# A nanobody against a Flavobacteriaceae NUDIX hydrolase

Our target is a NUDIX hydrolase from Flavobacteriaceae, possibly one domain of the full protein. The site is a helix and its neighboring loops. Every structure and binding effect here is computed rather than measured.

Here is the target: MREEISVTTDAVVFYKSNSGISVLLIKRKNQPFKDSWALPGGFLEPEETLKKACERELKEETGLKIKNWTQIGVYDKVDRDPRKRIISIAFACLLTQRPIAKAADDAKEVSWEILPIRQDFSLAFDHQQIIEDAMLKLNIKNEISHT

And here is the starting nanobody: EVQLQASGGGLVQAGGSLRLSCAASGRTSSIVSTAWFRQAPGKEREFVTAISRLGLFTSYTDSVKGRFTISRDNAKNTVYLEMNSLKPEDTAVYYCATSSDWNPYRISRPGFYDYWGQGTQVTVSS

Modelled complex:
């Protein structure tokens, strides 16, 4: 029996301000990880490329329209998603102008979280790893405290 | 192969402070998470805290929150544990350990870590 493997995308949107580097997160409405924070993202649909899926999901969940992306990597650990076998492709960008984001459809809330992330923030899946990989890939130098 | 050297332990009075260091050498680019565990006489090794490769994410066991702070110095491949407001129950051998992964559900499990340092003794007197 051949098992179904699904593909998702995740978007790491950084914003650089006077206060430091922030990352855009959404609060999940549904299981798994209901009420936890996550990167904007979702399933690849049959008629779209990975980049288009990333852009569509970001717009649907946050209202943001971003076209310029760096592909960060593929996240394929077997148990990364408790629902089923899911492989995610992550994309990232760094913004220097503050965008207007608001929660829509699949998200309860949207938040720009300054890095390092505060400890009471629960992140879903492997999104902690994705954020740090994106920071390295975009060569965002750590002007942030080493705490 | 990663080698870890834990240091900075000692004897201190209750309410005092210590700073532990965990210096990494070898294939340090493979390190994604670094953690401190402790083991008191007659007890199982227990999780204290962990830090991610860039320091953007940390985890602490409840009994040390607000008193202990984990940090890292990327230039020195060294992770620090600042221990303040020390209590006699913090007395233990402290071990540092590293993993090539970060997993919030397994970060507190000793089996999650690939490499371990020798311990450093912390003794807190009344």
């Amino acid at each position: 029996m051949r098992e179904e493997i699904s593909v998702t995308t995740d978007a790491v949107v950084f914003y650089k301000s006077n206060s430091g580097i922030s990352v855009l997160l959404i609060k999940r409405k549904n299981q798994p990880f209901k009420d936890s924070w996550a990167l904007p993202g979702g399933f690849l649909e049959p008629e779209e490329t990975l980049k288009k899926a990333c852009e569509r999901e970001l717009k649907e969940e946050t209202g943001l329209k971003i076209k310029n992306w760096t592909q960060i990597g593929v996240y394929d650990k077997v148990d990364r998603d408790p629902r089923k076998r899911i492989i995610s492709i992550a994309f990232a960008c760094l913004l220097t102008q503050r965008p207007i984001a608001k929660a829509a459809d699949d998200a309860k809330e949207v938040s720009w979280e300054i890095l390092p992330i505060r400890q009471d923030f629960s992140l879903a899946f492997d999104h902690q790893q994705i954020i740090e990989d994106a920071m390295l890939k975009l060569n965002i130098k750590n002007e942030i405290s080493h705490t | 192969e990663v080698q870890l050297q834990a240091s900075g332990g000692g004897l201190v009075q209750a309410g005092g402070s210590l700073r532990l260091s965990c210096a990494a050498s070898g294939r340090t680019s493979s390190i994604v998470s670094t953690a401190w565990f402790r083991q008191a006489p007659g007890k199982e090794r227990e999780f204290v805290t962990a830090i991610s490769r860039l320091g953007l994410f940390t985890s602490y066991t409840d009994s040390v929150k607000g008193r202990f702070t984990i940090s890292r110095d990327n230039a020195k491949n060294t992770v620090y544990l600042e221990m303040n407001s020390l209590k006699p129950e913090d007395t233990a051998v402290y071990y540092c350990a590293t993993s090539s992964d970060w997993n919030p559900y397994r970060i507190s499990r000793p089996g999650f870590y690939d490499y371990w340092g020798q311990g450093t003794q912390v003794t807190v007197s009344s």

Numbering runs sequentially along each chain, without an antibody scheme. Mutations are always in the binder, and we keep them only when a variant beats the running best, initially the starting design.

## CDR2 and the target helix

We begin with proline in place of Leu54 and aspartate in place of Leu56. Assessed for binding, this variant is predicted to hold far less strongly than the running best. Both leucines ordinarily touch the target's Met135 and hydrogen-bond to its Glu132 through their backbones. Proline cannot donate that bond and aspartate may repel the glutamate; no reliable pose emerges.

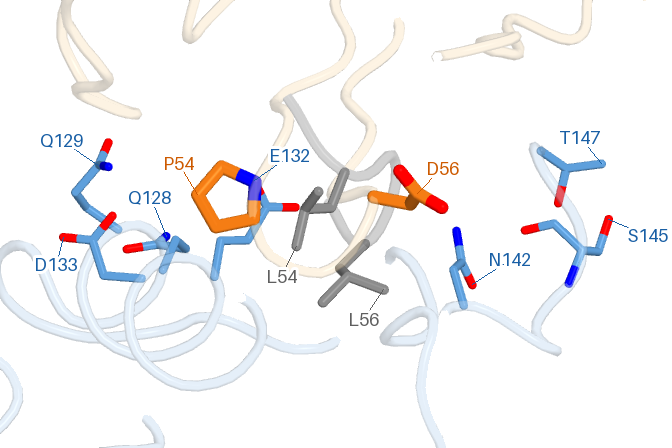
Pro54 and Asp56 overlaid on the earlier pose near target Glu132 and Asp133, with old side chains gray, new ones orange and target residues blue. Dashes in these pictures mark polar contacts in a single prediction; only those that persist from model to model count as bonds in the text.

Computationally, the binder carrying arginine for Gly55, asparagine for Leu56, tyrosine for Thr58 and leucine for Pro104 binds very unfavorably by comparison. Its placement is uncertain. Gly55, Thr58 and Pro104 only graze the target, but losing glycine's flexibility could distort the CDR2 turn.

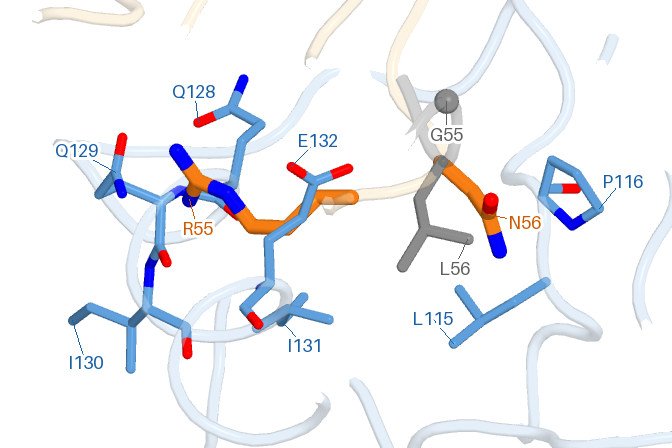
Arg55 and Asn56 overlaid on the earlier pose near target Pro116 and Glu132.

If we put aspartate in place of Ser52, phenylalanine for Leu56, threonine for Asp101 and glutamate for Tyr105, predicted binding becomes much worse. No dependable pose remains. Ser52 hydrogen-bonds to the target's Glu132, which an acid would probably repel, and threonine cannot reproduce Asp101's salt bridge to target Lys77.

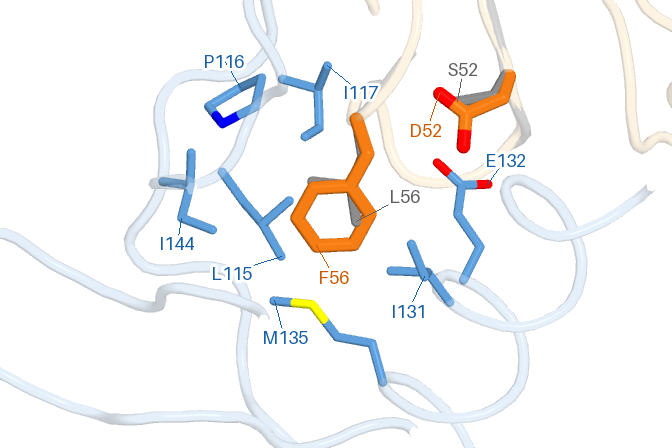
Asp52 and Phe56 overlaid on the earlier pose near target Ile117, Glu132 and Met135.

Next come lysine for Arg53, threonine for Phe57, asparagine for Asp101 and leucine for Tyr105. The computed verdict is strongly destabilizing, with the pose unresolved. Lysine keeps the charge that pairs with target Asp133, but threonine is probably too small to replace Phe57 against the target's Ile117, Leu123 and Ile131.

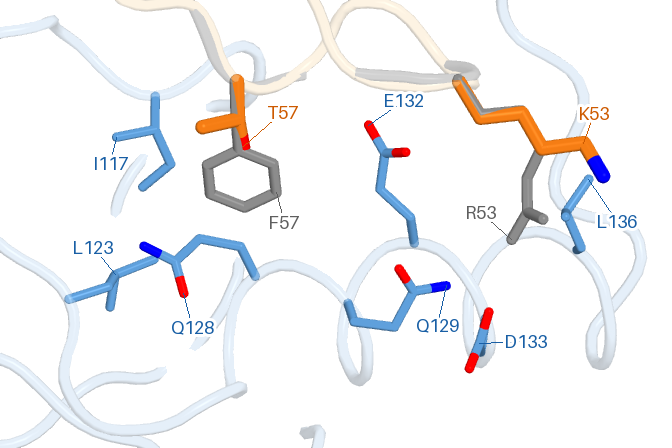
Lys53 and Thr57 overlaid on the earlier pose near target Leu123, Glu132 and Asp133.

With histidine in place of Leu54 and tryptophan in place of Asp101, the variant probably binds far worse, by prediction. It has no settled position. A polar ring may fit poorly where leucine meets the target's Met135 and Leu136, and the charge facing target Lys77 is gone too.

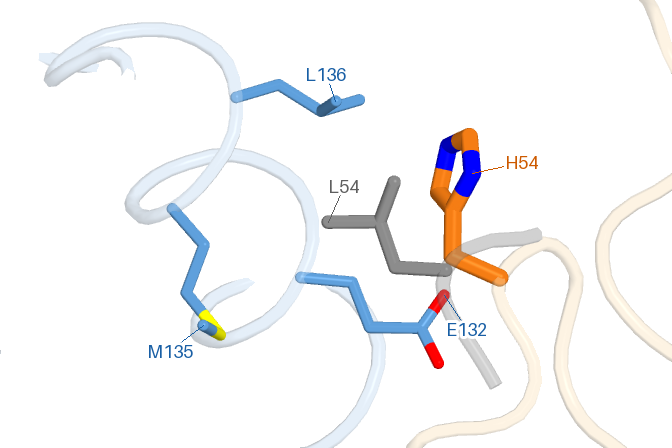
His54 beside target Glu132, Met135 and Leu136.

Here is the binder with lysine for Leu54 and tryptophan for Tyr105, which greatly underperforms the running best in the model. Lysine brings charge to a greasy patch, while tryptophan enlarges the ring that meets target Phe33. Without a trustworthy pose, we cannot separate their effects.

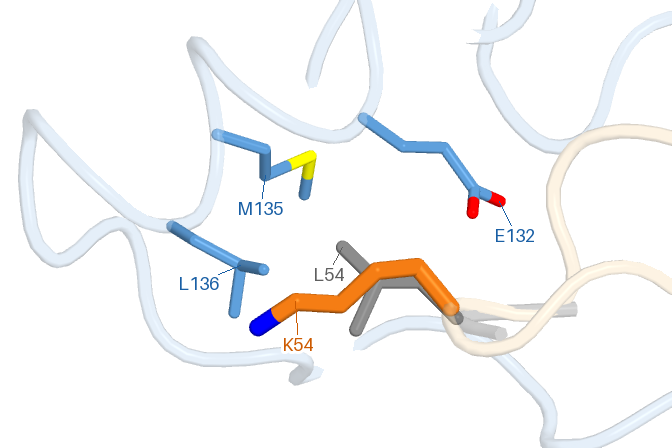
Lys54 overlaid on the earlier pose near target Glu132, Met135 and Leu136.

Now we assess leucine in place of Phe57, again with tryptophan for Tyr105; predicted binding is much weaker. The complex is poorly defined. Leucine stays hydrophobic but may not cover what the ring does, from target Ile117 across to Glu132.

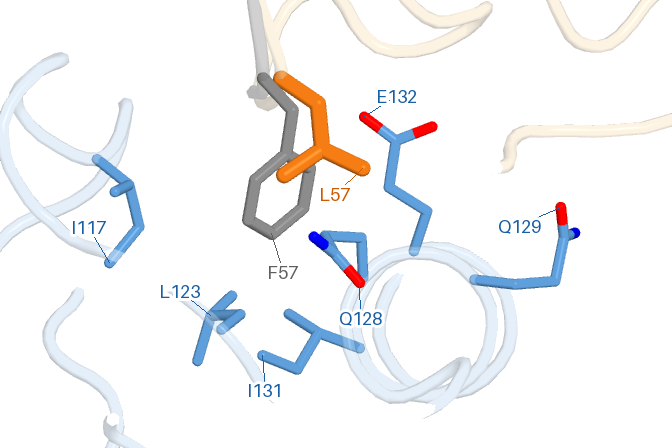
Leu57 overlaid on the earlier pose near target Ile117, Leu123 and Ile131.

## CDR1, CDR3 and the rim

In the calculation, the binder carrying threonine for Ile31 and aspartate for Phe112 compares favorably, and becomes the running best. Neither position steadily touches the target, before or after, so the effect is presumably indirect. Elsewhere, Pro104 gains packing against the target's Phe33 and Phe125, and Tyr105 against its Pro82. Arg53 loses its salt bridge, which therefore seems dispensable.

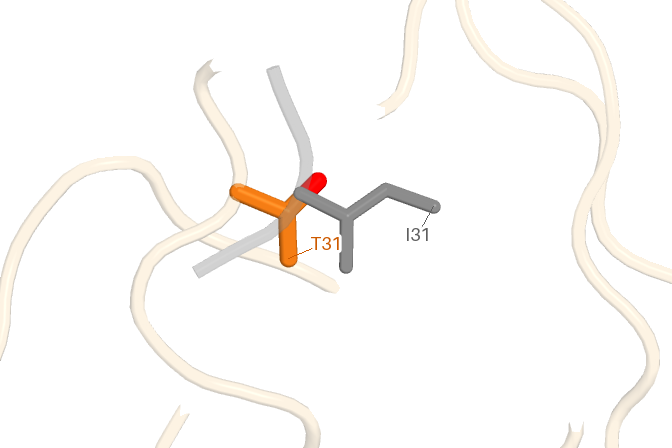
Thr31 in place of isoleucine, with no target residue close enough to draw.

If we then introduce methionine for Leu54, serine for Leu56, tryptophan for Ser100 and arginine for Tyr105, the binder is expected to bind far worse. No credible pose appears. Serine may be too short to reach the target's Leu115 and Pro116, and tryptophan adds bulk where Ser100 just brushes target Lys77 and Gln129.

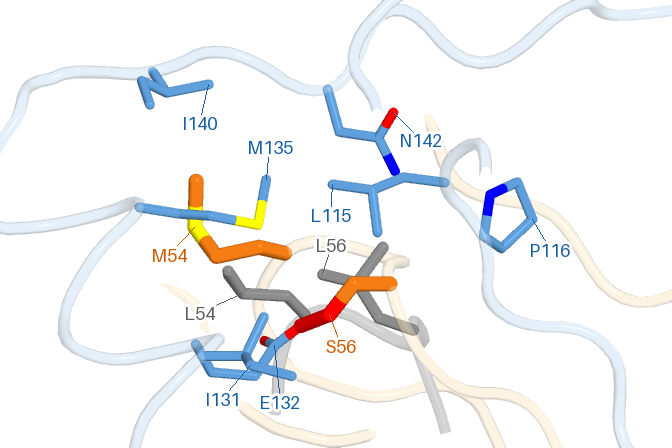
Met54 and Ser56 near target Leu115, Glu132 and Met135.

The next change is threonine in place of Ser33 with valine in place of Pro104. The predicted verdict is stabilizing, and we keep both. Position 33 still makes no steady contact, and valine gives up proline's aromatic partners, merely skimming target Gln128. But the pose shifts: Trp102 now meets the target's Asp126 and hydrogen-bonds to its Gln129, while Val32, Leu56 and Asp101 lose some packing. Removing proline may let CDR3 resettle, though neither mutation is tested alone.

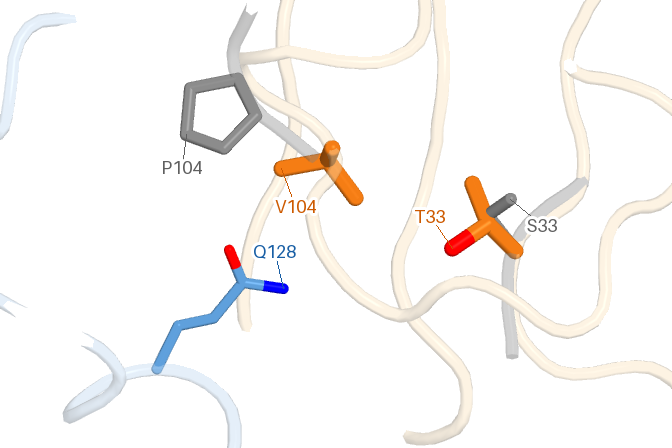
Thr33 and Val104 with target Gln128, the old binder overlaid on the new pose.

## The hydrophobic surface beside Glu132

The variant with isoleucine in place of both Leu54 and Phe57 probably binds much worse, the model says. It finds no firm pose. Both side chains remain greasy, which suggests that shape matters against the target's Met135, Leu136 and Ile117.

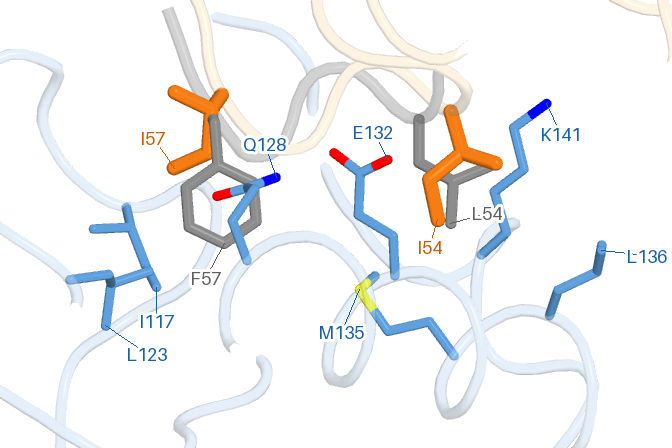
Ile54 and Ile57 near target Ile117, Leu123, Met135 and Leu136.

Here is phenylalanine for Arg53 with asparagine for Phe57, a pair predicted to fall far short of the running best. Placement is again doubtful. Arg53 now bonds to target Glu132 only through its backbone, so the likelier cost is a small amide replacing the ring against target Leu123 and Ile131.

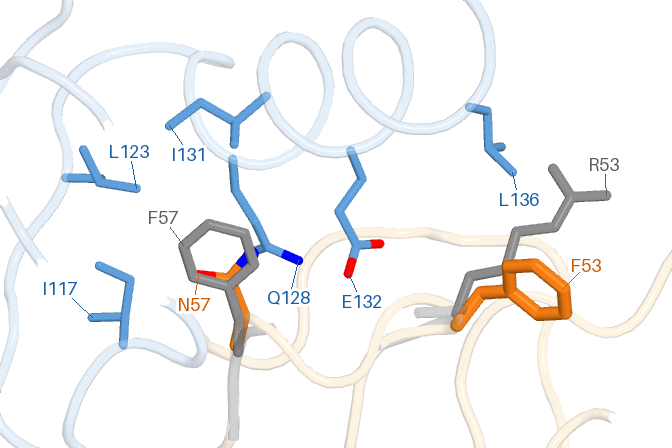
Phe53 and Asn57 overlaid on the earlier pose near target Leu123, Ile131 and Glu132.

We next assess isoleucine for Ser52, leucine for Arg53, glycine for Phe57 and valine for Tyr105; computed binding is far weaker, with no convincing pose. Tyr105 by now hardly reaches the target, so losing both the hydroxyl that bonds to target Glu132 and the entire Phe57 side chain probably matters more.

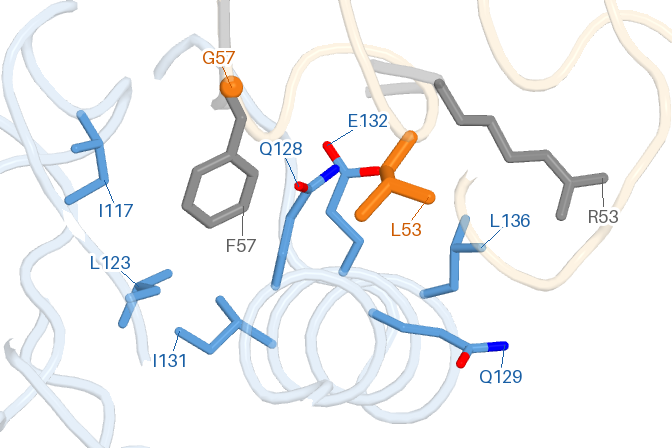
Leu53 and Gly57 overlaid on the earlier pose near target Ile117, Ile131 and Glu132.

## Where CDR2 and CDR3 meet the target's loops

Computationally, the binder carrying glycine for Leu54 and tryptophan for Tyr105 compares very unfavorably. Yet we can see a pose. Tryptophan lies against the target's Ile117, Arg118, Gln119, Phe121 and Leu123, and glycine keeps the backbone bond to its Glu132. However, leucine's packing on target Met135 and Leu136 disappears, as does Trp102's bond to target Gln128. The added contacts apparently cannot compensate.

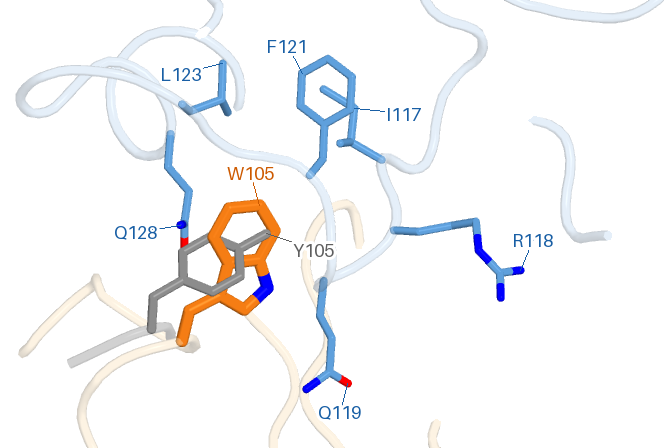
Trp105 beside target Ile117, Arg118, Gln119, Phe121 and Leu123.

If lysine replaces Ser52 and tyrosine replaces Leu56, predicted binding is much worse. Lysine might seem to complement the target's Glu132, but both larger side chains could crowd the backbone bonds around it. With the pose uncertain, that remains an inference.

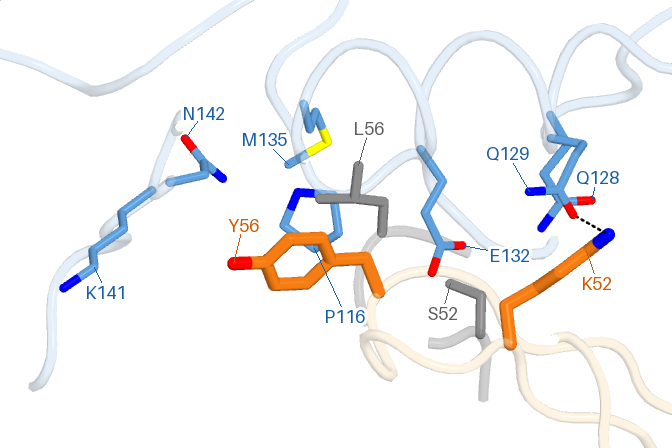
Lys52 and Tyr56 near target Gln128, Glu132 and Met135.

Take proline in place of Leu56 with threonine in place of Tyr105. The modelled verdict is strongly destabilizing, and no clear pose survives. Leu56's backbone bonds to both Ile117 and Glu132 of the target, an arrangement that proline, lacking an amide hydrogen, probably disrupts.

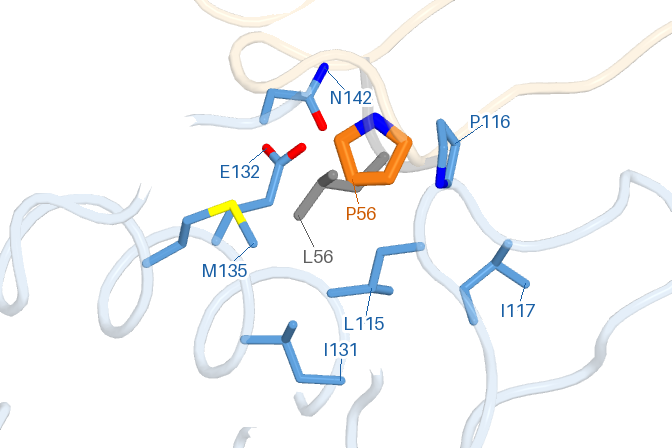
Pro56 overlaid on the earlier pose near target Ile117, Glu132 and Met135.

The variant with serine for Leu54 and tyrosine for Trp102 is predicted to bind far worse. It cannot be placed reliably. Serine offers little to the target's Met135 and Leu136, and tyrosine may not reproduce tryptophan's fit against its Asp126, Gln128 and Gln129.

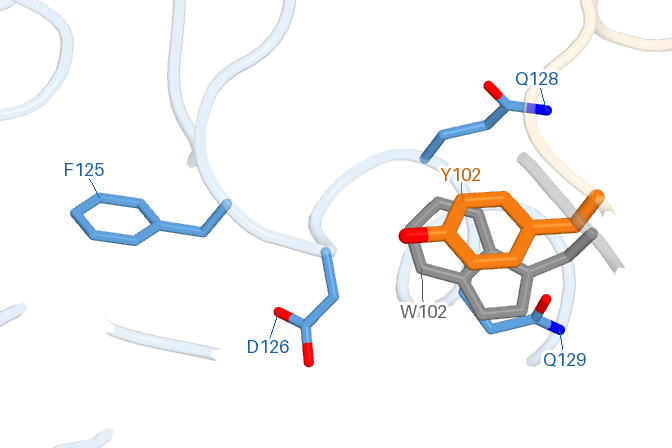
Tyr102 near target Phe125, Asp126, Gln128 and Gln129.

Here is the binder with glutamine for Leu56, glycine for Ile107, glutamate for Gly111 and asparagine for Asp114, which outperforms the running best in predicted binding, so we keep all four. Glutamine preserves leucine's packing and backbone bonds, touches target Pro116 and hydrogen-bonds to target Asn142, plausibly by combining reach with a polar tip. The three CDR3 positions make no steady contact, though they may contribute. The pose shifts, with Val32 and Thr33 bonding to target Gln128 as Trp102 leaves it.

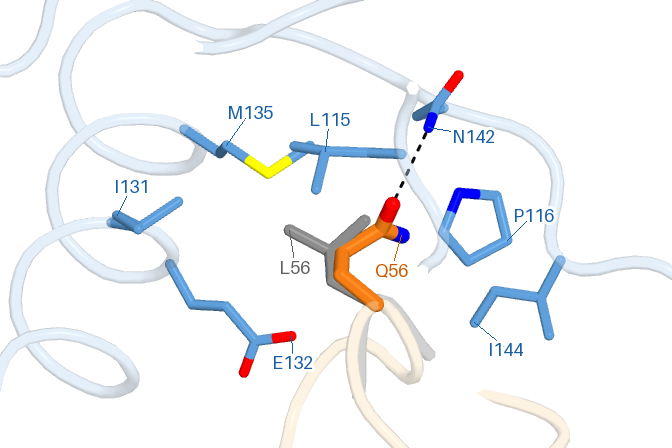
Gln56 among target Leu115, Pro116, Glu132, Met135 and Asn142.

## What this target wants

That variant is our overall best, predicted to bind far better than the start, with a confidently modelled interface.

Its sequence is: EVQLQASGGGLVQAGGSLRLSCAASGRTSSTVTTAWFRQAPGKEREFVTAISRLGQFTSYTDSVKGRFTISRDNAKNTVYLEMNSLKPEDTAVYYCATSSDWNVYRGSRPEDYNYWGQGTQVTVSS

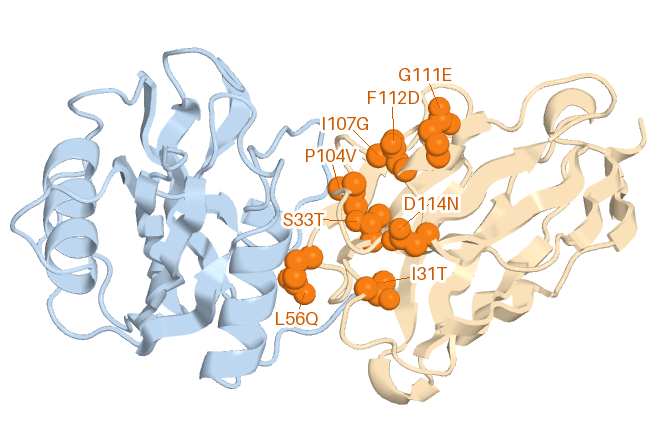
The final complex, target pale blue and binder pale orange, with side chains that differ from the start as orange spheres.

The predictions favor a CDR2 that surrounds the target's Glu132 with hydrogen bonds, from a small hydroxyl at 52 and the backbone of 53 through 56. They favor leucine at 54 against target Met135 and Leu136, and phenylalanine at 57 against target Ile117, Leu123 and Ile131. Every variant replacing Ser52, Leu54 or Phe57 fares far worse, although always with other mutations present. At 56, leucine or glutamine fits, the latter also reaching target Asn142.

Around that core, the best model has the binder's Asp101 pairing with target Lys77, Val32, Thr33 and Val104 bonding to target Gln128, and Tyr105 lying against target Phe121 and Leu123.

The predictions argue against proline or extra acidic residues in CDR2, bulk at 52, rings at 56, and shrinking 54 or 57. They favor preserving that core while exploring CDR1 and CDR3, including positions that do not touch the target.